Scientist: The target is a YkgJ family cysteine cluster protein from Spirochaetota.

Target sequence: MDKQFWKSGLNFSCTRCSACCRFDPGFVFLSEHDLSRLLEWATMPKDEFIKVYCRWVPKDDGFEYLSLKEKPNYDCILWDDGCKAYTARPRQCSDFPFWNSILSSKDMWDINARYCPGMGKGEFYSAEKIEKILTRRKAEPCIKRRVD

Starting minibinder sequence: MEVMLNITLKMYQNPGSDKMLKKTYKEGVKQTKSVIKDSDDQDEKSNARIFLKELKKVYKELKKEKNVRRRFRILYRLLKLLLFFMN

All structures and outcomes here are computed predictions rather than measurements.

Is the binder with p.Leu9Pro and p.Arg77Leu predicted to improve on the start, our initial template?

Colleague: No, it is a large step backward. In the template, Leu9 in helix 1 rests against the target's Asp107 and Met108, while Arg77 in helix 4 forms salt bridges with the target's Asp24 and Glu70. The variant cannot be placed reliably on the target. Proline may disturb the helix and leucine cannot pair with acids, but this trial does not separate those effects.

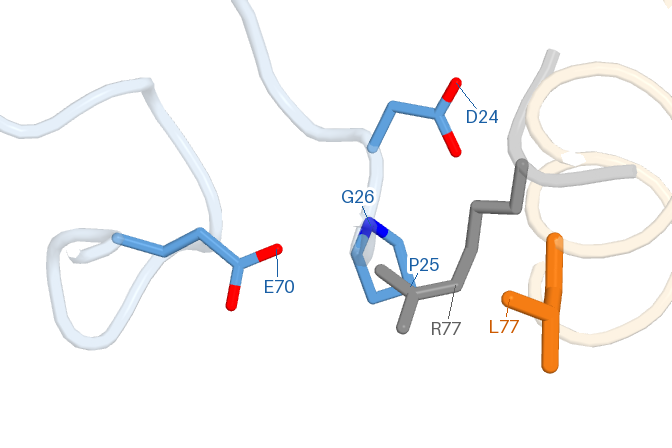
Position 77 in p.Arg77Leu, with the old side chain gray, the new one orange, and target residues Asp24, Pro25, Gly26 and Glu70 blue. In every panel, a dashed line is a polar contact in that particular model; the text counts only contacts that most of the models share.

Scientist: Is p.Glu54Val tolerated without loss of affinity?

Colleague: Yes, predicted affinity is about the same, so the template stays. Both glutamate and valine at this helix 3 position touch Phe27 in a target loop, which suggests that the contact does not need a charge.

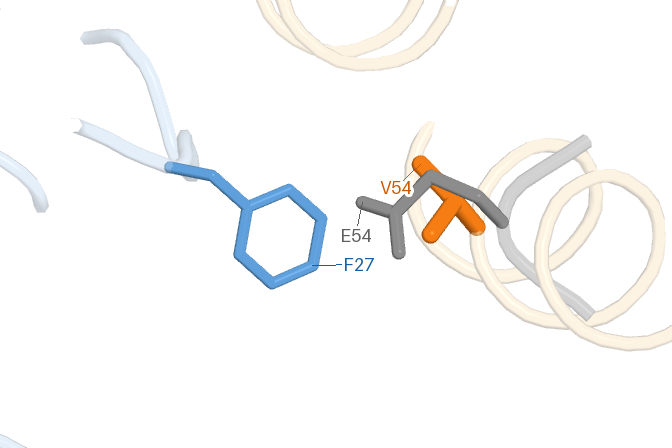
The p.Glu54Val mutation beside target Phe27.

Scientist: Would p.Arg49Lys with p.Phe72Tyr be a step backward?

Colleague: Yes, predicted binding worsens greatly. Binder Arg49 only grazes target Asp60, whereas Phe72 in helix 4 lies against Ile111, Asn112 and Tyr115 on a target helix. No dependable complex emerges for the variant. Tyrosine's extra hydroxyl might fit poorly there, though either mutation could contribute.

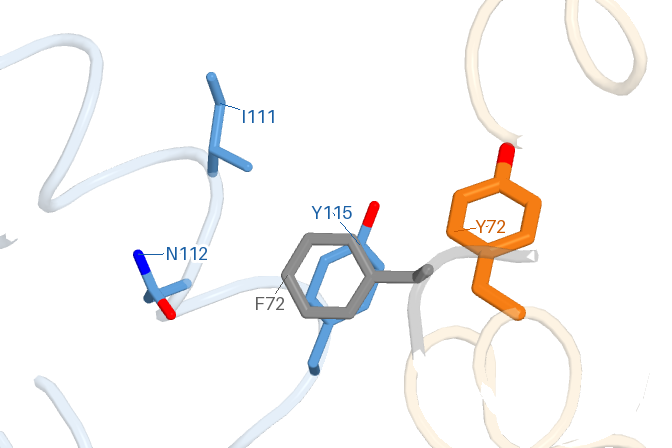
The p.Phe72Tyr mutation with target Ile111, Asn112 and Tyr115.

Scientist: Predict the effect of p.Leu81Arg with p.Phe84Arg on complex formation.

Colleague: Complex formation is predicted to be disfavored. In helix 4, Leu81 touches target Phe27, and Phe84 nestles among the target's Phe29, Lys59, Tyr65 and Cys142. Arg81 keeps Phe27 and pairs with target Asp24, but comes near the positive target Arg55. Arg84 instead hydrogen bonds to the target backbone at Cys20, Pro25 and Phe27, and the binder shifts. The new polar contacts apparently fail to make up for the lost aromatic packing, although neither mutation is tested alone.

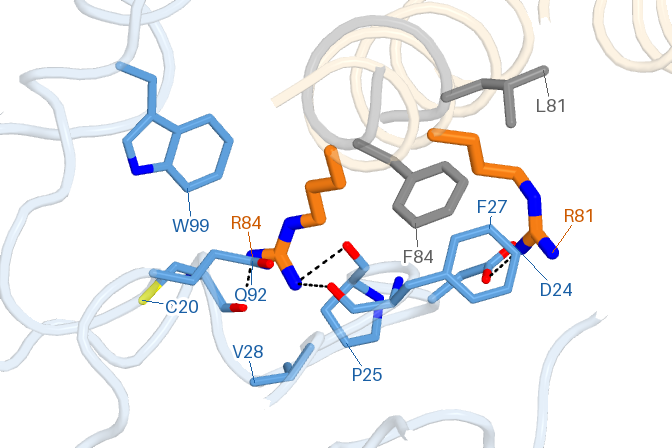
The p.Leu81Arg and p.Phe84Arg mutations, with the old binder overlaid on the new pose, near target Cys20, Asp24, Pro25, Phe27 and Trp99.

Scientist: How does p.Phe72Trp alter the interaction with the target?

Colleague: The predicted interaction is sharply diminished. Phenylalanine fits against the target's Ile111, Asn112 and Tyr115, but with tryptophan the binding arrangement is too uncertain to read contacts from. A reasonable inference is that this site has little room for a larger ring.

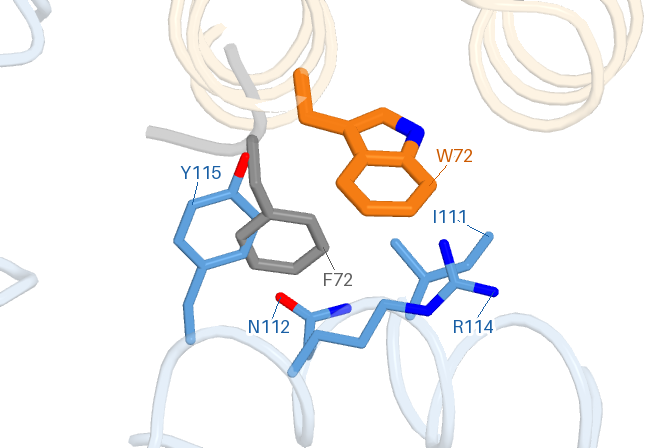
The p.Phe72Trp mutation with target Ile111, Asn112, Arg114 and Tyr115.

Scientist: Where does p.Leu83Asp stand relative to the template?

Colleague: Far ahead in predicted binding, and it becomes the template. Leu83, near the end of helix 4, lies against the target's Gln92, Trp99 and Arg137. Aspartate gives up Gln92, keeps Trp99 and forms a salt bridge with Arg137. The gain probably comes from offering that positive side chain a negative partner in place of a hydrocarbon.

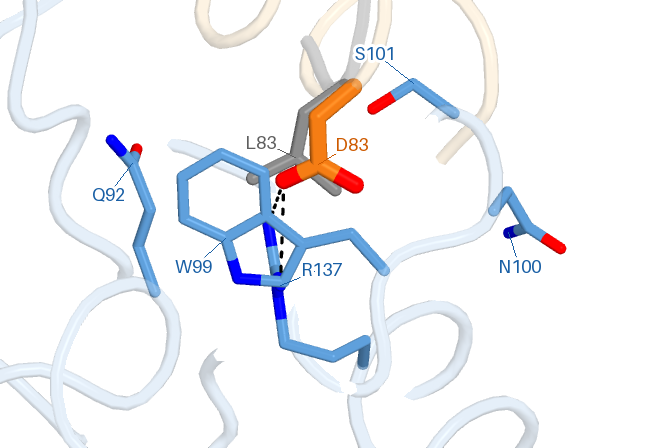
The p.Leu83Asp mutation with target Gln92, Trp99 and Arg137.

Scientist: Is p.Arg69Thr predicted to be an improvement on this template?

Colleague: No, it is roughly equal and is not kept. Threonine in helix 4 touches target Tyr115 as arginine does, so a long, charged side chain seems unnecessary. Binder Arg73 also loses contact with target Phe23, at no evident cost.

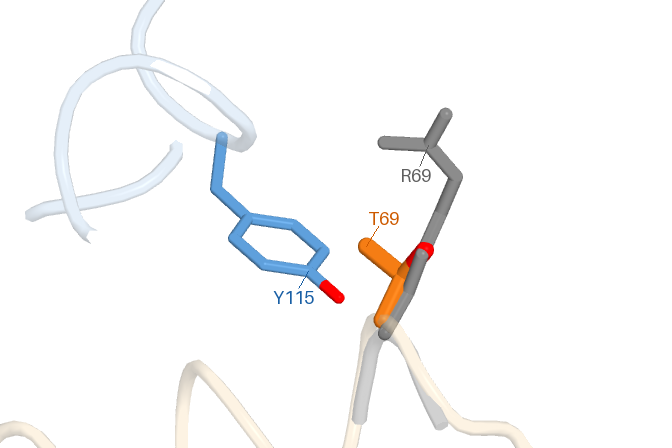
The p.Arg69Thr mutation beside target Tyr115.

Scientist: Can the binder take p.Phe72Ile without losing affinity?

Colleague: Yes, computed affinity is essentially unchanged, and the template keeps Phe72. Isoleucine retains target Tyr115 but loses Ile111 and Asn112, while binder Val68 reaches Tyr115 and binder Tyr76 reaches target Ala19. Set beside tryptophan, this suggests that the site accepts a smaller hydrophobic group more readily than a larger one.

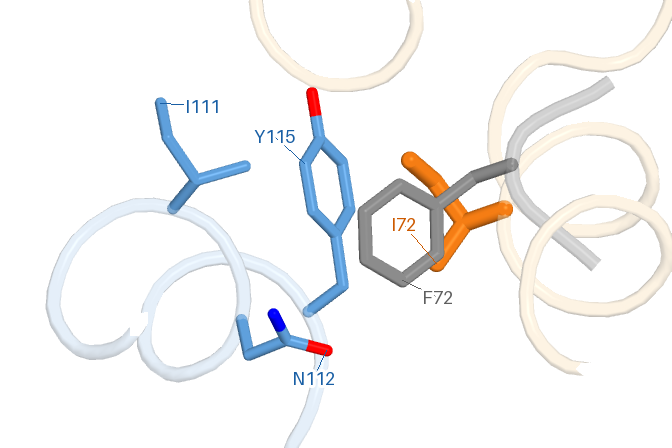
The p.Phe72Ile mutation with target Ile111, Asn112 and Tyr115.

Scientist: Would p.Leu79Met set this binder back?

Colleague: No, the prediction is more like standing still, so Leu79 remains. This helix 4 residue sits among the target's Trp99, Ser101, Ile102 and Met108. Methionine touches the same residues, although the backbone hydrogen bond to Ser101 disappears. A flexible hydrophobic chain of similar size appears to fill the space equally well.

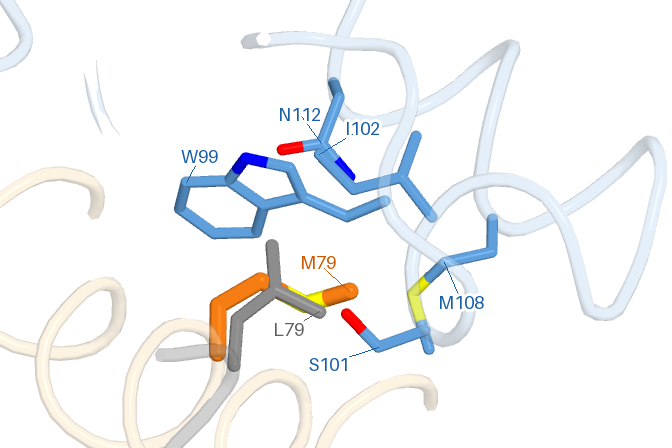
The p.Leu79Met mutation with target Trp99, Ser101, Ile102 and Met108.

Scientist: What does p.Tyr12Met do to complex formation?

Colleague: Complex formation is predicted to be favored, and Met12 joins Asp83 in the template. Tyr12 in helix 1 touches the target's Met108 and Ile111, whereas methionine keeps only Ile111. Meanwhile, binder Tyr76 gains contact with the target's Trp99 and Asn112. The slimmer side chain may let nearby residues settle better, but its own contacts do not explain the gain.

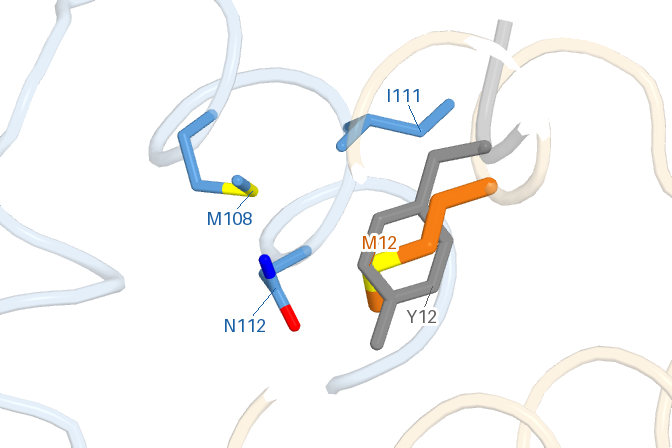
The p.Tyr12Met mutation with target Met108, Ile111 and Asn112.

Scientist: State how p.Leu79Tyr alters the interaction.

Colleague: The modelled interaction is greatly diminished. Like leucine, tyrosine touches the target's Ser101, Ile102 and Met108, and it adds a hydrogen bond to Asn112. However, binder Leu5 loses the target's Ser101 and Ser104, and binder Phe72 loses Asn112. Since methionine is tolerated here, the bulky, rigid ring probably displaces its neighbors, costing more than the hydrogen bond returns.

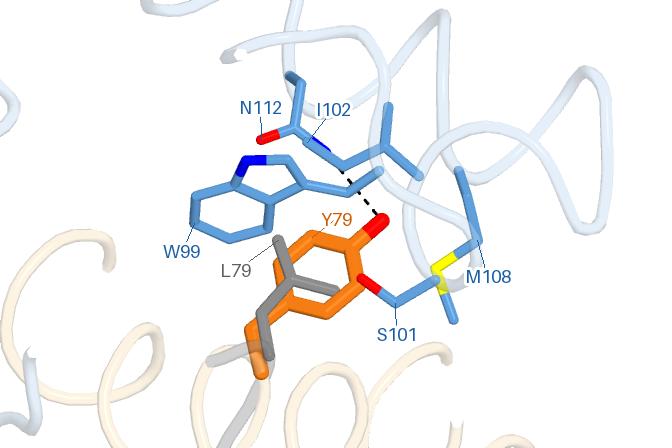
The p.Leu79Tyr mutation with target Ser101, Ile102, Met108 and Asn112.

Scientist: Where does p.Ile74Val stand against the template?

Colleague: Level with it in predicted binding, and it is not adopted. Either side chain at this helix 4 position only brushes the target's Phe23 and Pro25, so removing a methyl group presumably takes little from the interface.

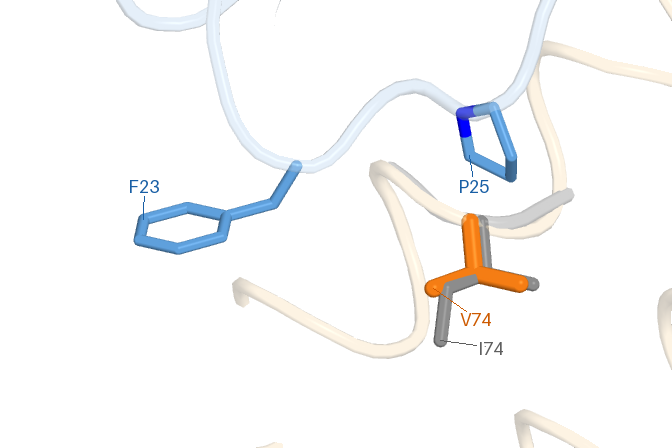
The p.Ile74Val mutation near target Phe23 and Pro25.

Scientist: Is p.Leu9Pro on its own predicted to be an improvement?

Colleague: No, it is a step backward. Leucine contacts the target's Asp107 and Met108, while proline contacts Asp107 and Ile111 as the binder shifts. Helix 1 makes some new contacts, but its Leu5 leaves the target's Ser101 and Ser104, and its Gln13 leaves Ile111. Proline lacks the backbone amide hydrogen that a helix relies on, so local distortion is a plausible cause.

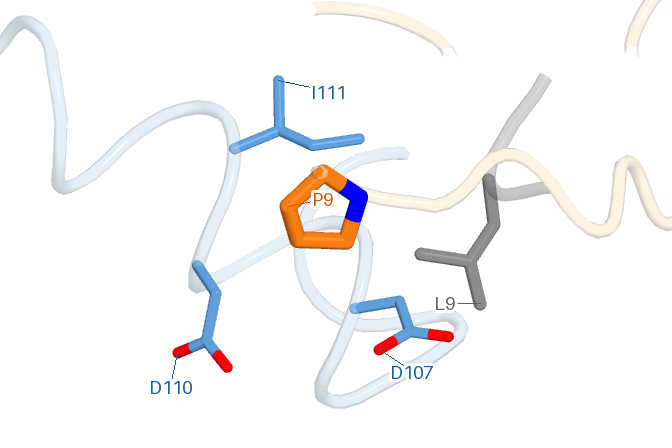
The p.Leu9Pro mutation, with the old binder overlaid on the new pose, near target Asp107, Asp110 and Ile111.

Scientist: Are p.Ile50Asp and p.Arg73Phe tolerated together without loss of affinity?

Colleague: Yes, and predicted affinity even improves, so both enter the template. In helix 3, Ile50 touches target Lys59. Aspartate keeps that contact and adds a hydrogen bond to the backbone of target Asp60. In helix 4, Arg73 touches target Ala19, and phenylalanine reaches Tyr115 as well. Salt bridges rearrange too: binder Arg77 trades target Glu70 for Asp24, and binder Asp43 loses Lys59. The hydrogen bond and the aromatic packing could each help, but this trial cannot divide the credit.

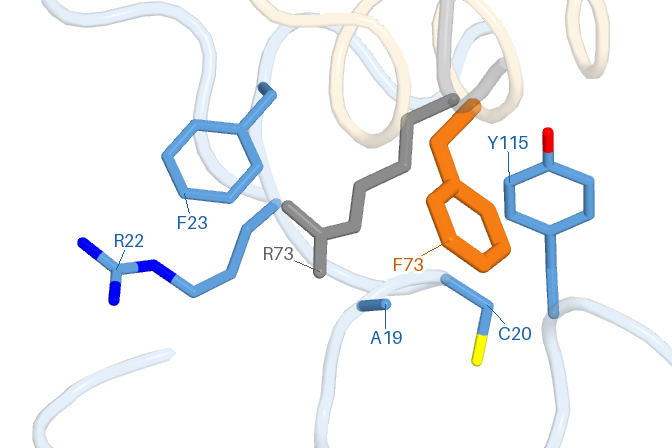
The p.Arg73Phe mutation with target Ala19, Phe23 and Tyr115.

Scientist: Would p.Glu61Arg be a step backward?

Colleague: No, predicted binding holds steady, and the template is unchanged. Glu61 in helix 3 scarcely reaches target Asp24, whereas arginine forms a salt bridge with it and touches target Tyr74. The contacts do not explain why this attractive pairing brings no gain.

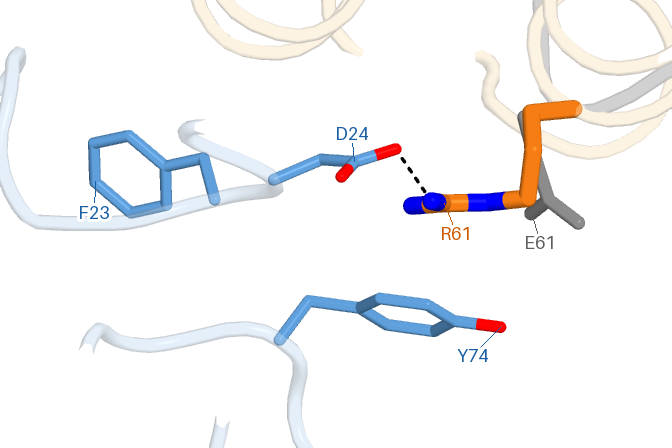
The p.Glu61Arg mutation with target Phe23, Asp24 and Tyr74.

Scientist: Predict how p.Arg69Val affects complex formation.

Colleague: It is predicted to leave complex formation about the same, so Arg69 stays. Arginine hydrogen bonds to the backbone of target Tyr115 in this template, and valine simply leans against that residue. Together with the threonine trial, this points to a permissive position.

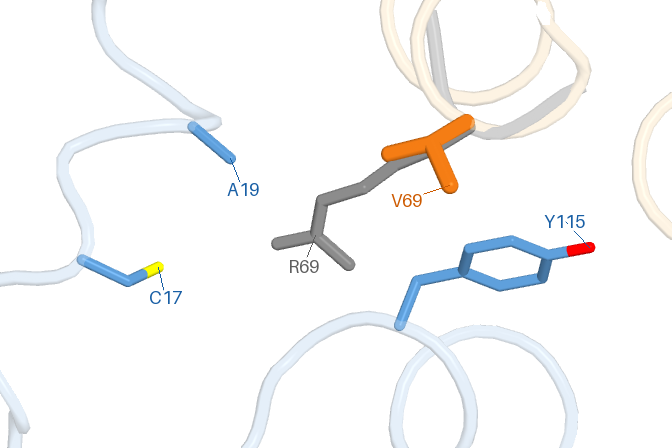
The p.Arg69Val mutation with target Cys17, Ala19 and Tyr115.

Scientist: How does p.Asn87Gln change the interaction?

Colleague: It leaves the computed interaction practically unaltered and is not carried forward. Asn87, at the binder's C terminus, hydrogen bonds to target Asn100. The longer glutamine only skims the target's Asn100, Arg137 and Lys138, which suggests that this terminal bond contributes little.

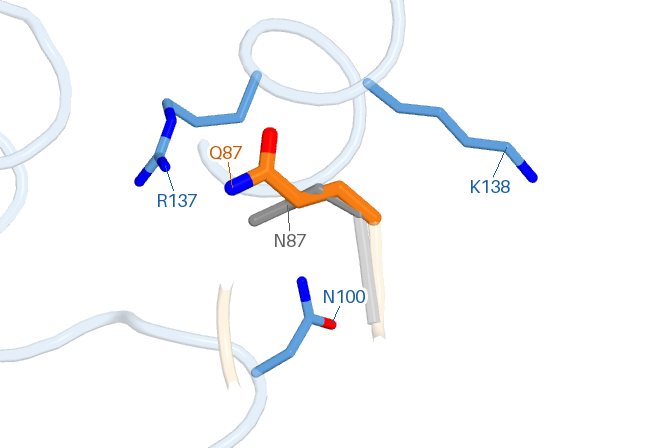
The p.Asn87Gln mutation near target Asn100, Arg137 and Lys138.

Scientist: Where does p.Gln13Phe with p.Met86Lys stand relative to the template?

Colleague: Level in expected binding, and neither is kept. In helix 1, Phe13 retains glutamine's contact with target Ile111 and adds Asp107. In helix 4, Lys86 retains methionine's contact with target Asn100 but loses Ser101. The mutations may each be neutral, or their effects may cancel.

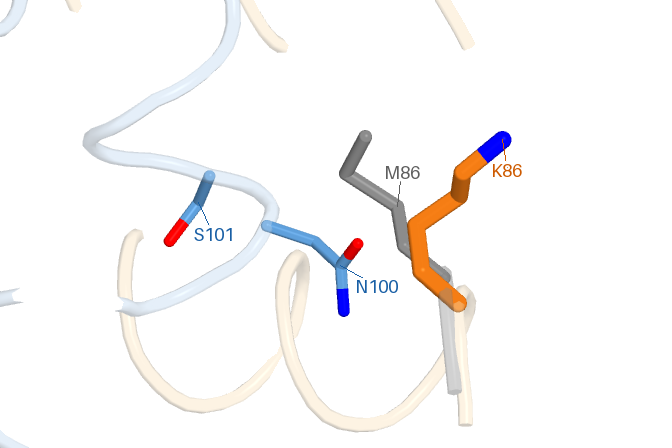
The p.Met86Lys mutation with target Asn100 and Ser101.

Scientist: Which design ranks best overall?

Colleague: The one carrying p.Tyr12Met, p.Ile50Asp, p.Arg73Phe and p.Leu83Asp. Its predicted binding is far better than that of the start, and its interface is modelled with confidence.

Final sequence: MEVMLNITLKMMQNPGSDKMLKKTYKEGVKQTKSVIKDSDDQDEKSNARDFLKELKKVYKELKKEKNVRRRFFILYRLLKLLDFFMN

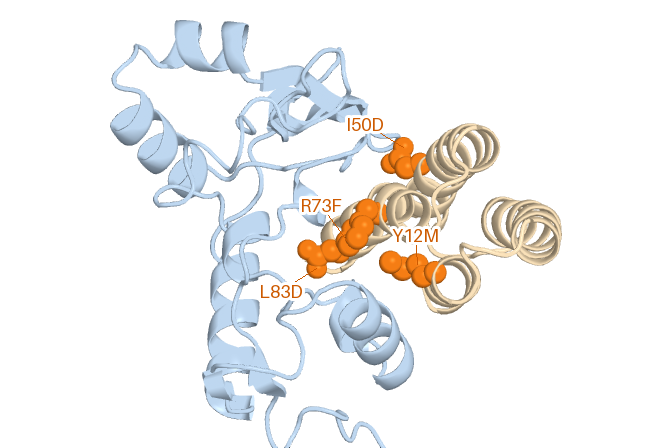
The whole final complex, with the target pale blue, the binder pale orange and the side chains that differ from the start as orange spheres.

Scientist: What does this target want from a binder?

Colleague: The predictions favor an interface carried mainly by helix 4. The clearest preference is for aspartate over leucine at binder position 83, facing target Arg137. They also favor hydrophobic side chains of limited size: leucine or methionine at 79, against the target's Ile102 and Met108, and phenylalanine or isoleucine at 72, against target Tyr115. The best design keeps Leu81 and Phe84 on the target's aromatic residues and Arg77 beside target Asp24, although these are only mutated in pairs. Binder Tyr76 and Lys80 both contact target Trp99, but no trial varies them.

On the flanks, the predictions favor Leu9 and Met12 against the target helix bearing Met108 and Ile111. Binder Asp50 and Phe73 are favored as a pair, with aspartate bonding to the backbone of target Asp60 and the ring meeting the target's Ala19 and Tyr115. Binder positions 54, 61, 69, 74 and 87 accept the replacements tried.

The predictions argue against proline at 9, tryptophan at 72, tyrosine at 79, and arginines at 81 and 84 together. Tyrosine at 72 is also suspect. An added hydrogen bond or salt bridge does not ensure better predicted binding, especially when existing packing is lost along the way.